Designing a minibinder for a DUF721 domain-containing protein

The target is a DUF721 domain-containing protein from Pseudomonadota, or possibly one domain of it: MRQLIANPSSILYRLLQHSQTLEQLDNWLQASLPIPLQQHCYIANLRNNTLVVHTDSSLWATRLRYLTPELLYRWQQEKSMPTIDKIEIRIRPLGTSIKLSLS

The site pairs a largely hydrophobic helical surface with neighboring strands that carry aromatic, polar and basic side chains.

The starting binder is a helical protein of 94 residues: HRRRILRLLIRVLRFARRILKERRDENEEEEEEEEEEELIEALEQMIEEEDEEEEAQIQEIVDEFDGMIRKQSPADLRELIKELVKLIKKLLRS

In silico complex, binder last:
Amino acid sequence: MRQLIANPSSILYRLLQHSQTLEQLDNWLQASLPIPLQQHCYIANLRNNTLVVHTDSSLWATRLRYLTPELLYRWQQEKSMPTIDKIEIRIRPLGTSIKLSLS
Amino acid sequence: HRRRILRLLIRVLRFARRILKERRDENEEEEEEEEEEELIEALEQMIEEEDEEEEAQIQEIVDEFDGMIRKQSPADLRELIKELVKLIKKLLRS
């Protein structure tokens, strides 16, 4: 098994496992945030115990930053959750702006 | 969930194809199966017309797997591409 980590099957398995983990984190985040904020925050990745979250504006990024200490504390209490030491917030407005104008 | 994982798989497929083509000598360039190429192009067009924010999220994940994919031999990349196409077809049919 370990000798197969670098082969194509291992990469696909790791990719799928990583995607499943991110889905679980996204479900938890959506359950943890108040409704207006949850609609503007999206899990992008988890790397080096840092959760990468995208938002569509600086307003939502600021609101999420205020909650970060509470979110980290609550997540660290969950035994089923991966270890998260930091939340990195990035603002990605371009594509989202187009969709918002249409809706 | 299924839609997001499909987009991720297609993006990795595109990346793996690009790496494989970059490593071929001009004299070693093989004719790709036309059917496989047409499928891949249709899949790539589907993901390129989608939400840029979702694309950025997927790109963050692809970047984390970049080094692992680049380390694969051309034969292993062909096998990865075949496995990706098979899984994508399975997900599209279910």

All structures and binding outcomes here come from computation, not experiment. Swaps always name binder residues, and the partners they touch belong to the target.

1. Problem: Binder Ala56 grazes His54, while Asp76 and Leu80 in helix 4 rest on Pro8. What does Ala56Leu/Asp76Lys/Leu80Gly do? Solution: The calculation strongly disfavors it and finds no reliable pose. Glycine may strip cover from Pro8 and loosen the helix, though the other swaps could also contribute.

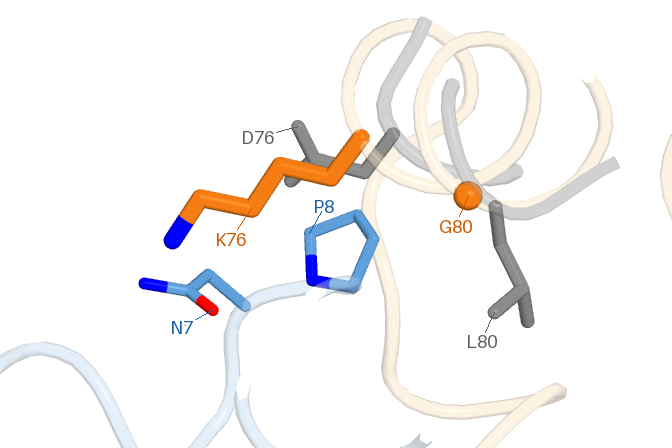
Asp76Lys/Leu80Gly overlaid on the earlier pose near target Asn7 and Pro8, with old side chains gray, new ones orange and target residues blue. Here and below, any dashes link polar atoms that lie close in one sampled model; the discussion ignores those that don't recur across predictions.

2. Problem: Binder Glu60 in helix 3 lies against Ala44 and His54 and forms salt bridges with Arg90 and Arg92. Asp76 touches Pro8, and Asp51 has no steady partner. How does Asp51Asn/Glu60Val/Asp76Glu fare? Solution: The modelled interface deteriorates sharply, leaving the binder's placement uncertain. Valine's inability to pair with the arginines is a plausible cause.

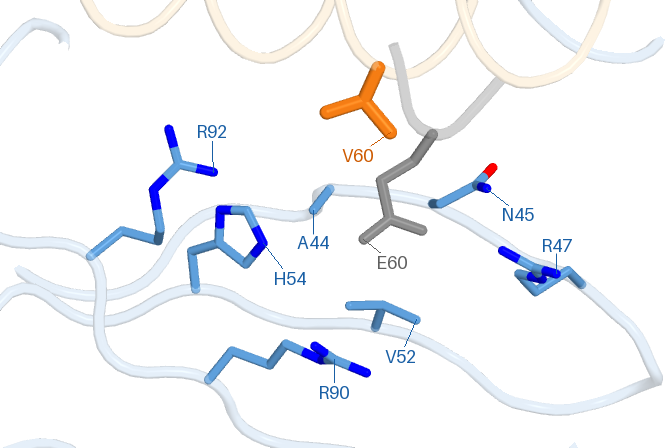
Glu60Val beside target His54, Arg90 and Arg92.

3. Problem: Binder Leu87 contacts Leu12 and Leu16, Glu60 pairs with the arginines, and Asp76 meets Pro8. What follows from Glu60His/Asp76His/Leu87Met? Solution: It is predicted to destabilize the complex greatly, and no dependable pose emerges. Mostly neutral histidine is probably a poor substitute for an acid facing a basic patch.

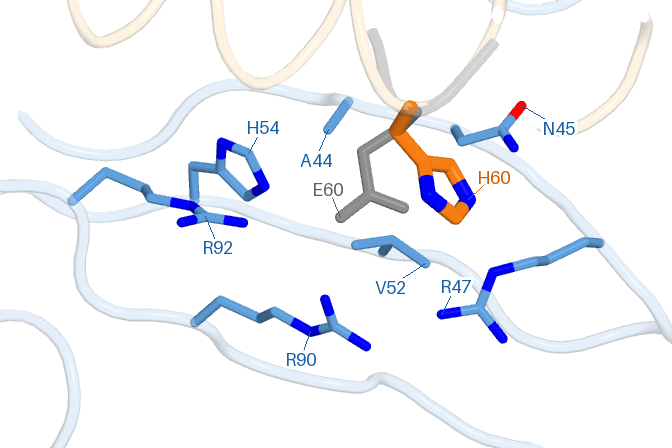
Glu60His overlaid on the earlier pose near target His54, Arg90 and Arg92.

4. Problem: Binder Leu8 sits on Leu15, Leu9 brushes Leu12, Leu15 and Leu16, and Ile61 meets His18 and Leu22. What is the effect of Leu8Asn/Leu9Tyr/Ile61Trp? Solution: The set is heavily disfavored by the calculation, which cannot place the binder reliably. Asparagine among leucines, or crowding by the large rings, could explain this.

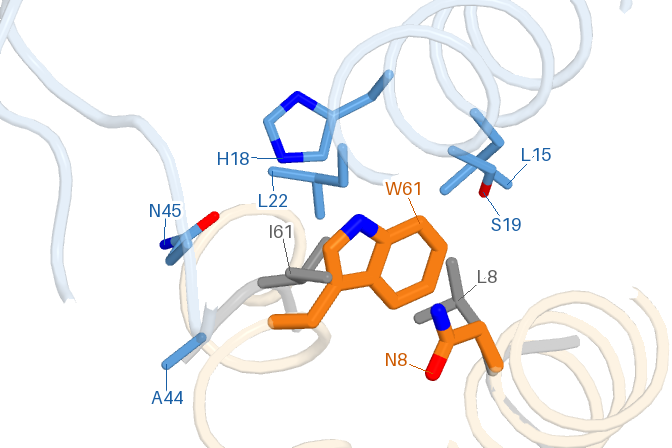
Ile61Trp/Leu8Asn near target Leu15, His18 and Leu22.

5. Problem: Binder Glu53 touches Tyr42 and hydrogen-bonds to Thr96, Glu60 pairs with Arg90 and Arg92, and Glu83 hydrogen-bonds to Ser9. What does Glu53Arg/Glu60Asp/Glu83Leu do? Solution: The modelled interface improves, and this becomes the running best. Arg53 lies against Tyr42 and hydrogen-bonds to it. The shorter Asp60 changes partners, hydrogen-bonding to Asn45 and forming a salt bridge with Arg47. Leu83 covers Pro8 and Ser9, and binder Gln57 gains a hydrogen bond to the Ile43 backbone. Keeping an acid while adding nonpolar cover may help, but no swap is isolated.

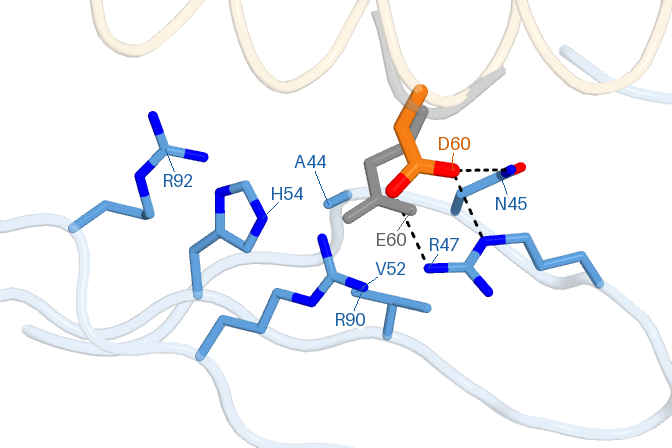
Glu60Asp among target Asn45, Arg47, Arg90 and Arg92.

6. Problem: Binder Arg4 now lacks a steady partner, Leu9 skims the target's leucines, and Leu83 covers Pro8 and Ser9. How does Arg4Ile/Leu9Met/Leu83Tyr compare? Solution: Severe destabilization is predicted, without a trustworthy pose. Tyrosine may be too bulky beside Pro8.

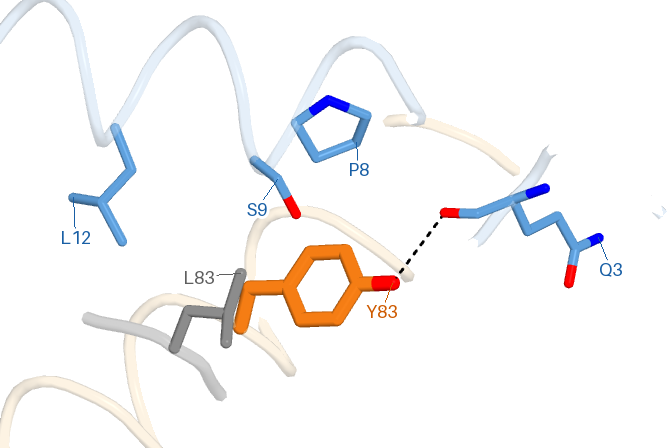
Leu83Tyr near target Pro8, Ser9 and Leu12.

7. Problem: Binder Glu52 touches Leu94, Arg53 hydrogen-bonds to Tyr42, and Arg4 remains unpartnered. What comes of Arg4Ala/Glu52Met/Arg53Lys? Solution: The calculation disfavors it. Neither Ala4 nor Met52 holds a contact, and Lys53 stays on Tyr42 without the hydrogen bond. The losses at Leu94 and Tyr42 may both matter.

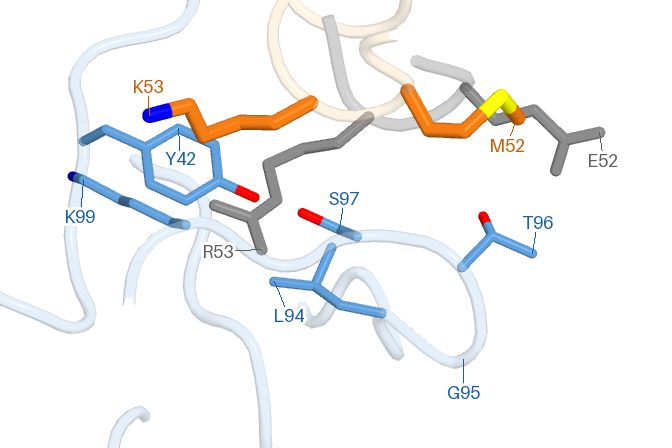
Arg53Lys/Glu52Met near target Tyr42 and Leu94.

8. Problem: Binder Phe65 lies across Arg14, Leu15 and His18, Met68 meets Ala6, Ile11 and Arg14, and Leu83 covers Pro8 and Ser9. What about Phe65Ala/Met68Leu/Leu83Ile? Solution: The modelled interface deteriorates greatly, and the pose becomes unreliable. Removing the phenyl ring probably leaves a gap against the target helix.

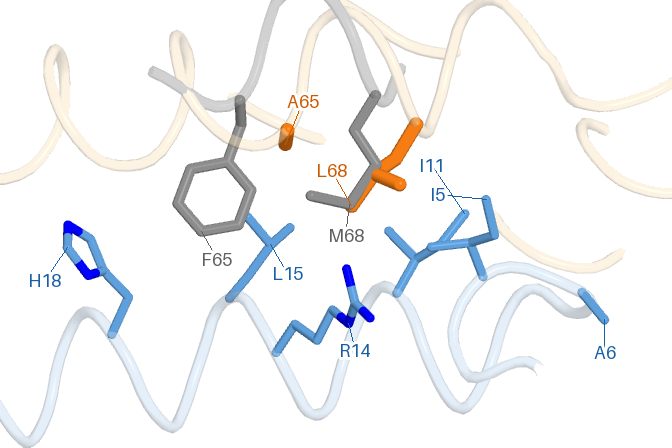
Met68Leu/Phe65Ala near target Ile11, Arg14, Leu15 and His18.

9. Problem: Binder Glu52 touches Leu94, Phe65 spans Arg14, Leu15 and His18, and Leu87 meets Leu12 and Leu16. How does Glu52Leu/Phe65Met/Leu87Ile fare? Solution: It is strongly disfavored by the calculation, with no settled pose. Positions 65 and 87 stay hydrophobic, so shape may matter there, although there are no new contacts to confirm it.

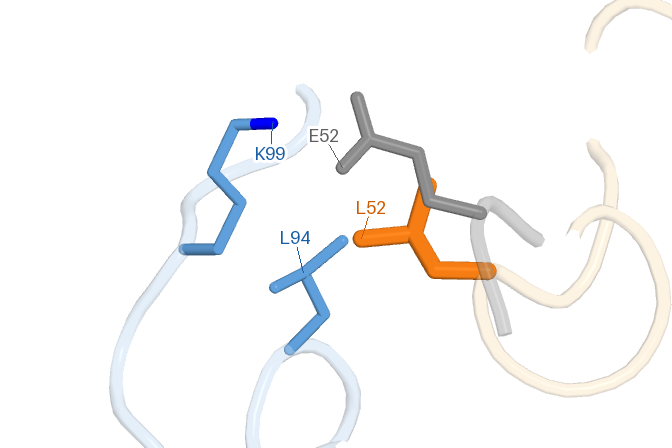
Glu52Leu overlaid on the earlier pose near target Leu94 and Lys99.

10. Problem: Binder Glu50, in a loop, has no steady partner, while Gln57 touches Ala44 and hydrogen-bonds to the Ile43 backbone. What does Glu50Pro/Gln57Ala do? Solution: The pair is predicted to stabilize the complex greatly and joins the running best. Pro50 makes no steady contact, Ala57 fits against Tyr42 and Ala44, and binder Glu54 reaches Tyr42. Binder Glu64 loses a hydrogen bond to His18, and Leu83 leaves Ser9. Alanine may seat helix 3 closer to the strand, or proline may stiffen the loop.

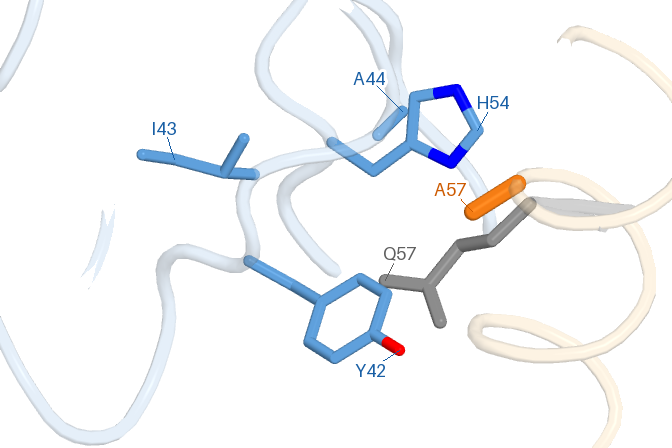
Gln57Ala beside target Tyr42, Ile43 and Ala44.

11. Problem: Binder Val12 touches Leu15, and Ile61 meets His18, Leu22 and Asn45. What follows from Val12Thr/Ile61Val? Solution: The modelled interface is essentially unchanged, so the running best stands. Thr12 keeps Leu15, while Val61 keeps His18 and Asn45 but loses Leu22. Both swaps preserve a beta-branched shape, which may explain the tolerance.

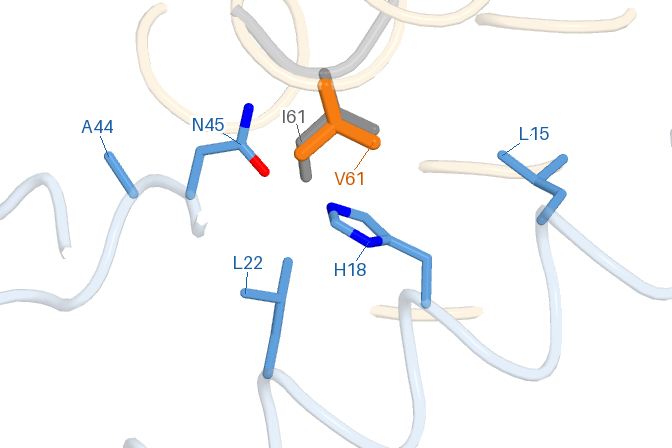
Ile61Val near target His18, Leu22 and Asn45.

12. Problem: Binder Ile5 rests on Leu16 and Ser19, Glu54 on Tyr42, and Ile61 on His18, Leu22 and Asn45. What is the effect of Ile5Pro/Glu54Gly/Ile61Met? Solution: The calculation heavily disfavors it. Pro5 only grazes Ser19 and Glu23, Met61 loses Asn45, and binder Gly54 and Ala57 both leave Tyr42. Proline and glycine probably weaken their helices as well.

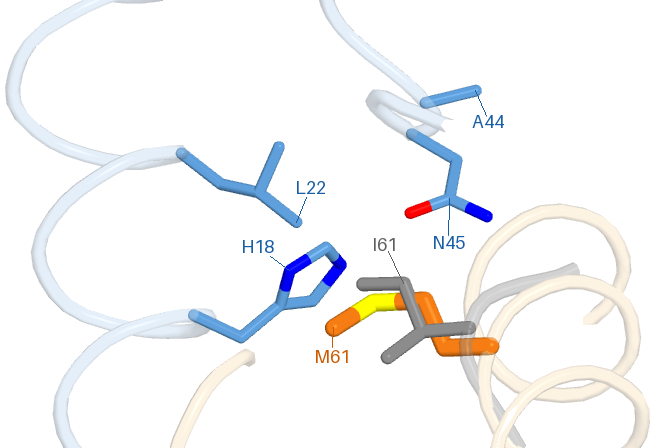
Ile61Met near target His18, Leu22 and Asn45.

13. Problem: Binder Ile5 touches Leu16 and Ser19, Arg53 meets Tyr42 and His54, and Phe65 covers Arg14 and Leu15. How does Ile5Phe/Arg53Leu/Phe65Val compare? Solution: A large destabilization is predicted. Phe5 adds Leu15, but Leu53 trades Tyr42 for Arg92 and Thr96, and Val65 scarcely reaches Leu15. Binder Asp60 also loses its hydrogen bond to Asn45. The new packing apparently cannot repay these losses.

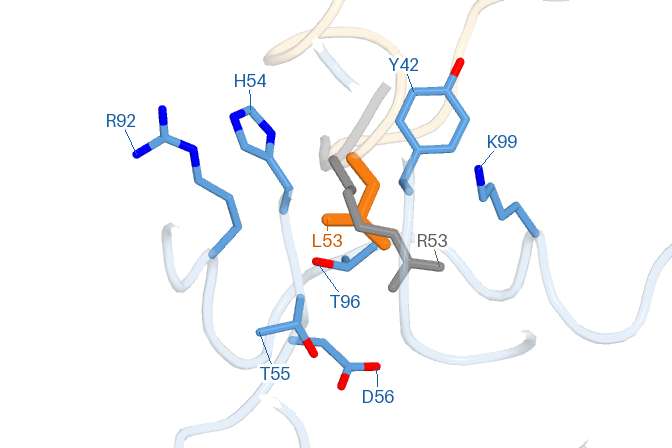
Arg53Leu among target Tyr42, His54, Arg92 and Thr96.

14. Problem: Binder Ile61 meets His18, Leu22 and Asn45, Glu64 hydrogen-bonds to Asn45 and touches Arg47, and Leu80 covers Pro8 and Ile11. What comes of Ile61Val/Glu64Ser/Leu80Phe? Solution: The calculation favors it, making it the running best. Phe80 extends its reach to Leu12, Ser64 retains both partners, and Val61 keeps only Asn45. Binder Asp60 gains a backbone hydrogen bond to Asn45, although Glu54 and Ala57 leave Tyr42. Since Ile61Val was part of a neutral pair in trial 11, the added ring or the compact serine seems the likelier source of the gain.

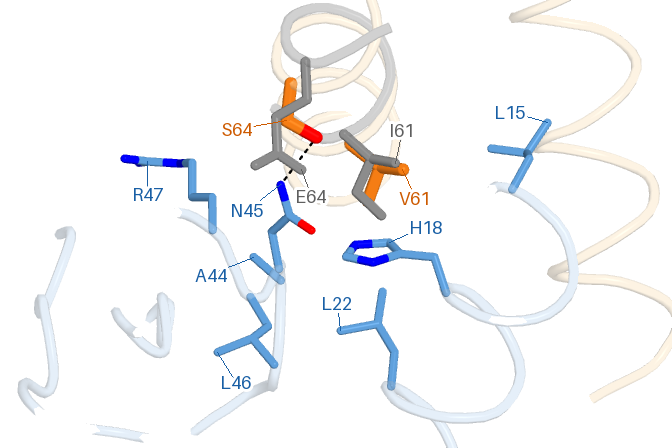
Ile61Val/Glu64Ser near target His18, Asn45 and Arg47.

15. Problem: Binder Arg4 brushes Ile43, Ala57 sits on Ala44, and Asp76 on Pro8. What does Arg4Leu/Ala57Leu/Asp76Ser do? Solution: The modelled interface deteriorates sharply. Leu4 has no steady partner, Leu57 and Ser76 keep theirs, and binder Val61 loses Asn45. Leucine at 57 may wedge the helix away from the strand, though such modest contact changes explain the result only partly.

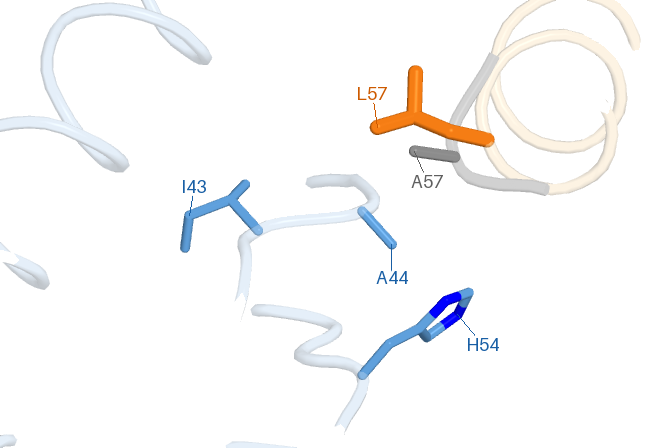
Ala57Leu beside target Ile43, Ala44 and His54.

16. Problem: Binder Glu52 skims Leu94 and Gly95, and Met68 lies on Ile11 and Arg14. How does Glu52Ile/Met68Trp fare? Solution: It is predicted to destabilize the complex greatly. Ile52 and binder Arg53 gain Leu94, while Trp68 keeps Ile11 and hydrogen-bonds to the backbone of target Ile5 but loses Arg14. A rigid indole may follow this surface less well than flexible methionine.

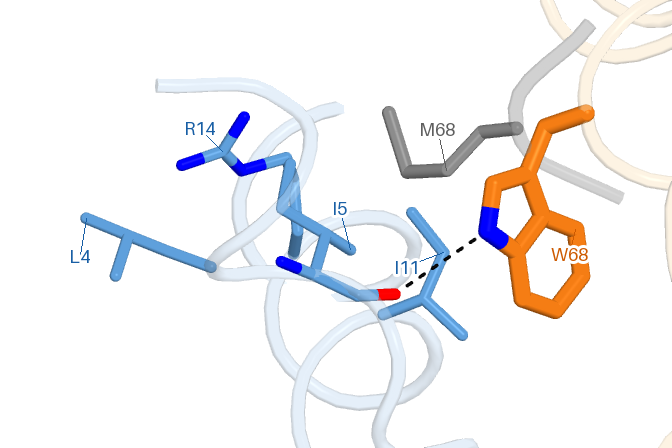
Met68Trp near target Ile5, Ile11 and Arg14.

The overall best comes from trial 14. It carries Glu50Pro/Glu53Arg/Gln57Ala/Glu60Asp/Ile61Val/Glu64Ser/Leu80Phe/Glu83Leu, has a confidently modelled interface, and is strongly favored over the start by the calculation.

Its sequence is: HRRRILRLLIRVLRFARRILKERRDENEEEEEEEEEEELIEALEQMIEEPDEREEAAIQDVVDSFDGMIRKQSPADLREFIKLLVKLIKKLLRS

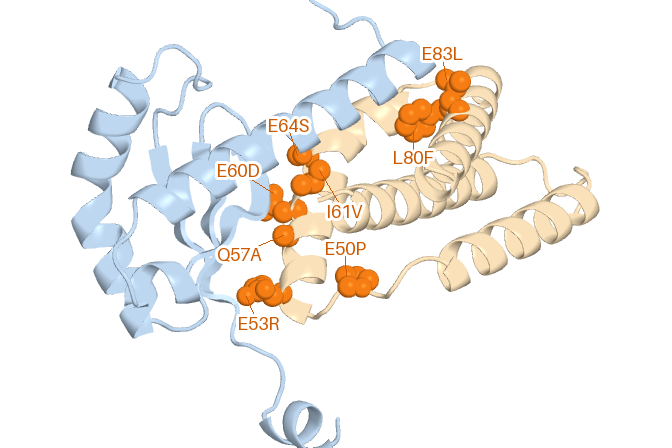
The whole final complex, with the target pale blue, the binder pale orange and side chains that differ from the start as orange spheres.

Against the target's helical surface, the predictions favor well-fitted hydrophobic side chains. Binder Ile5, Leu8, Val12 and Leu87 cover the target's leucines, Phe65 and Met68 lie along Ile11 to His18, and Phe80 and Leu83 flank Pro8. Against the strands, they favor binder Arg53 on Tyr42, a small Ala57 on Ala44, and compact Val61 and Ser64 around Asn45, with a short acid at 60 reaching Asn45 and Arg47.

The predictions argue against removing that acid, replacing the ring at binder position 65, adding bulk at 57 or 68, or putting glycine or proline within the contacting helices. Because the swaps come in groups, each of these preferences is an inference.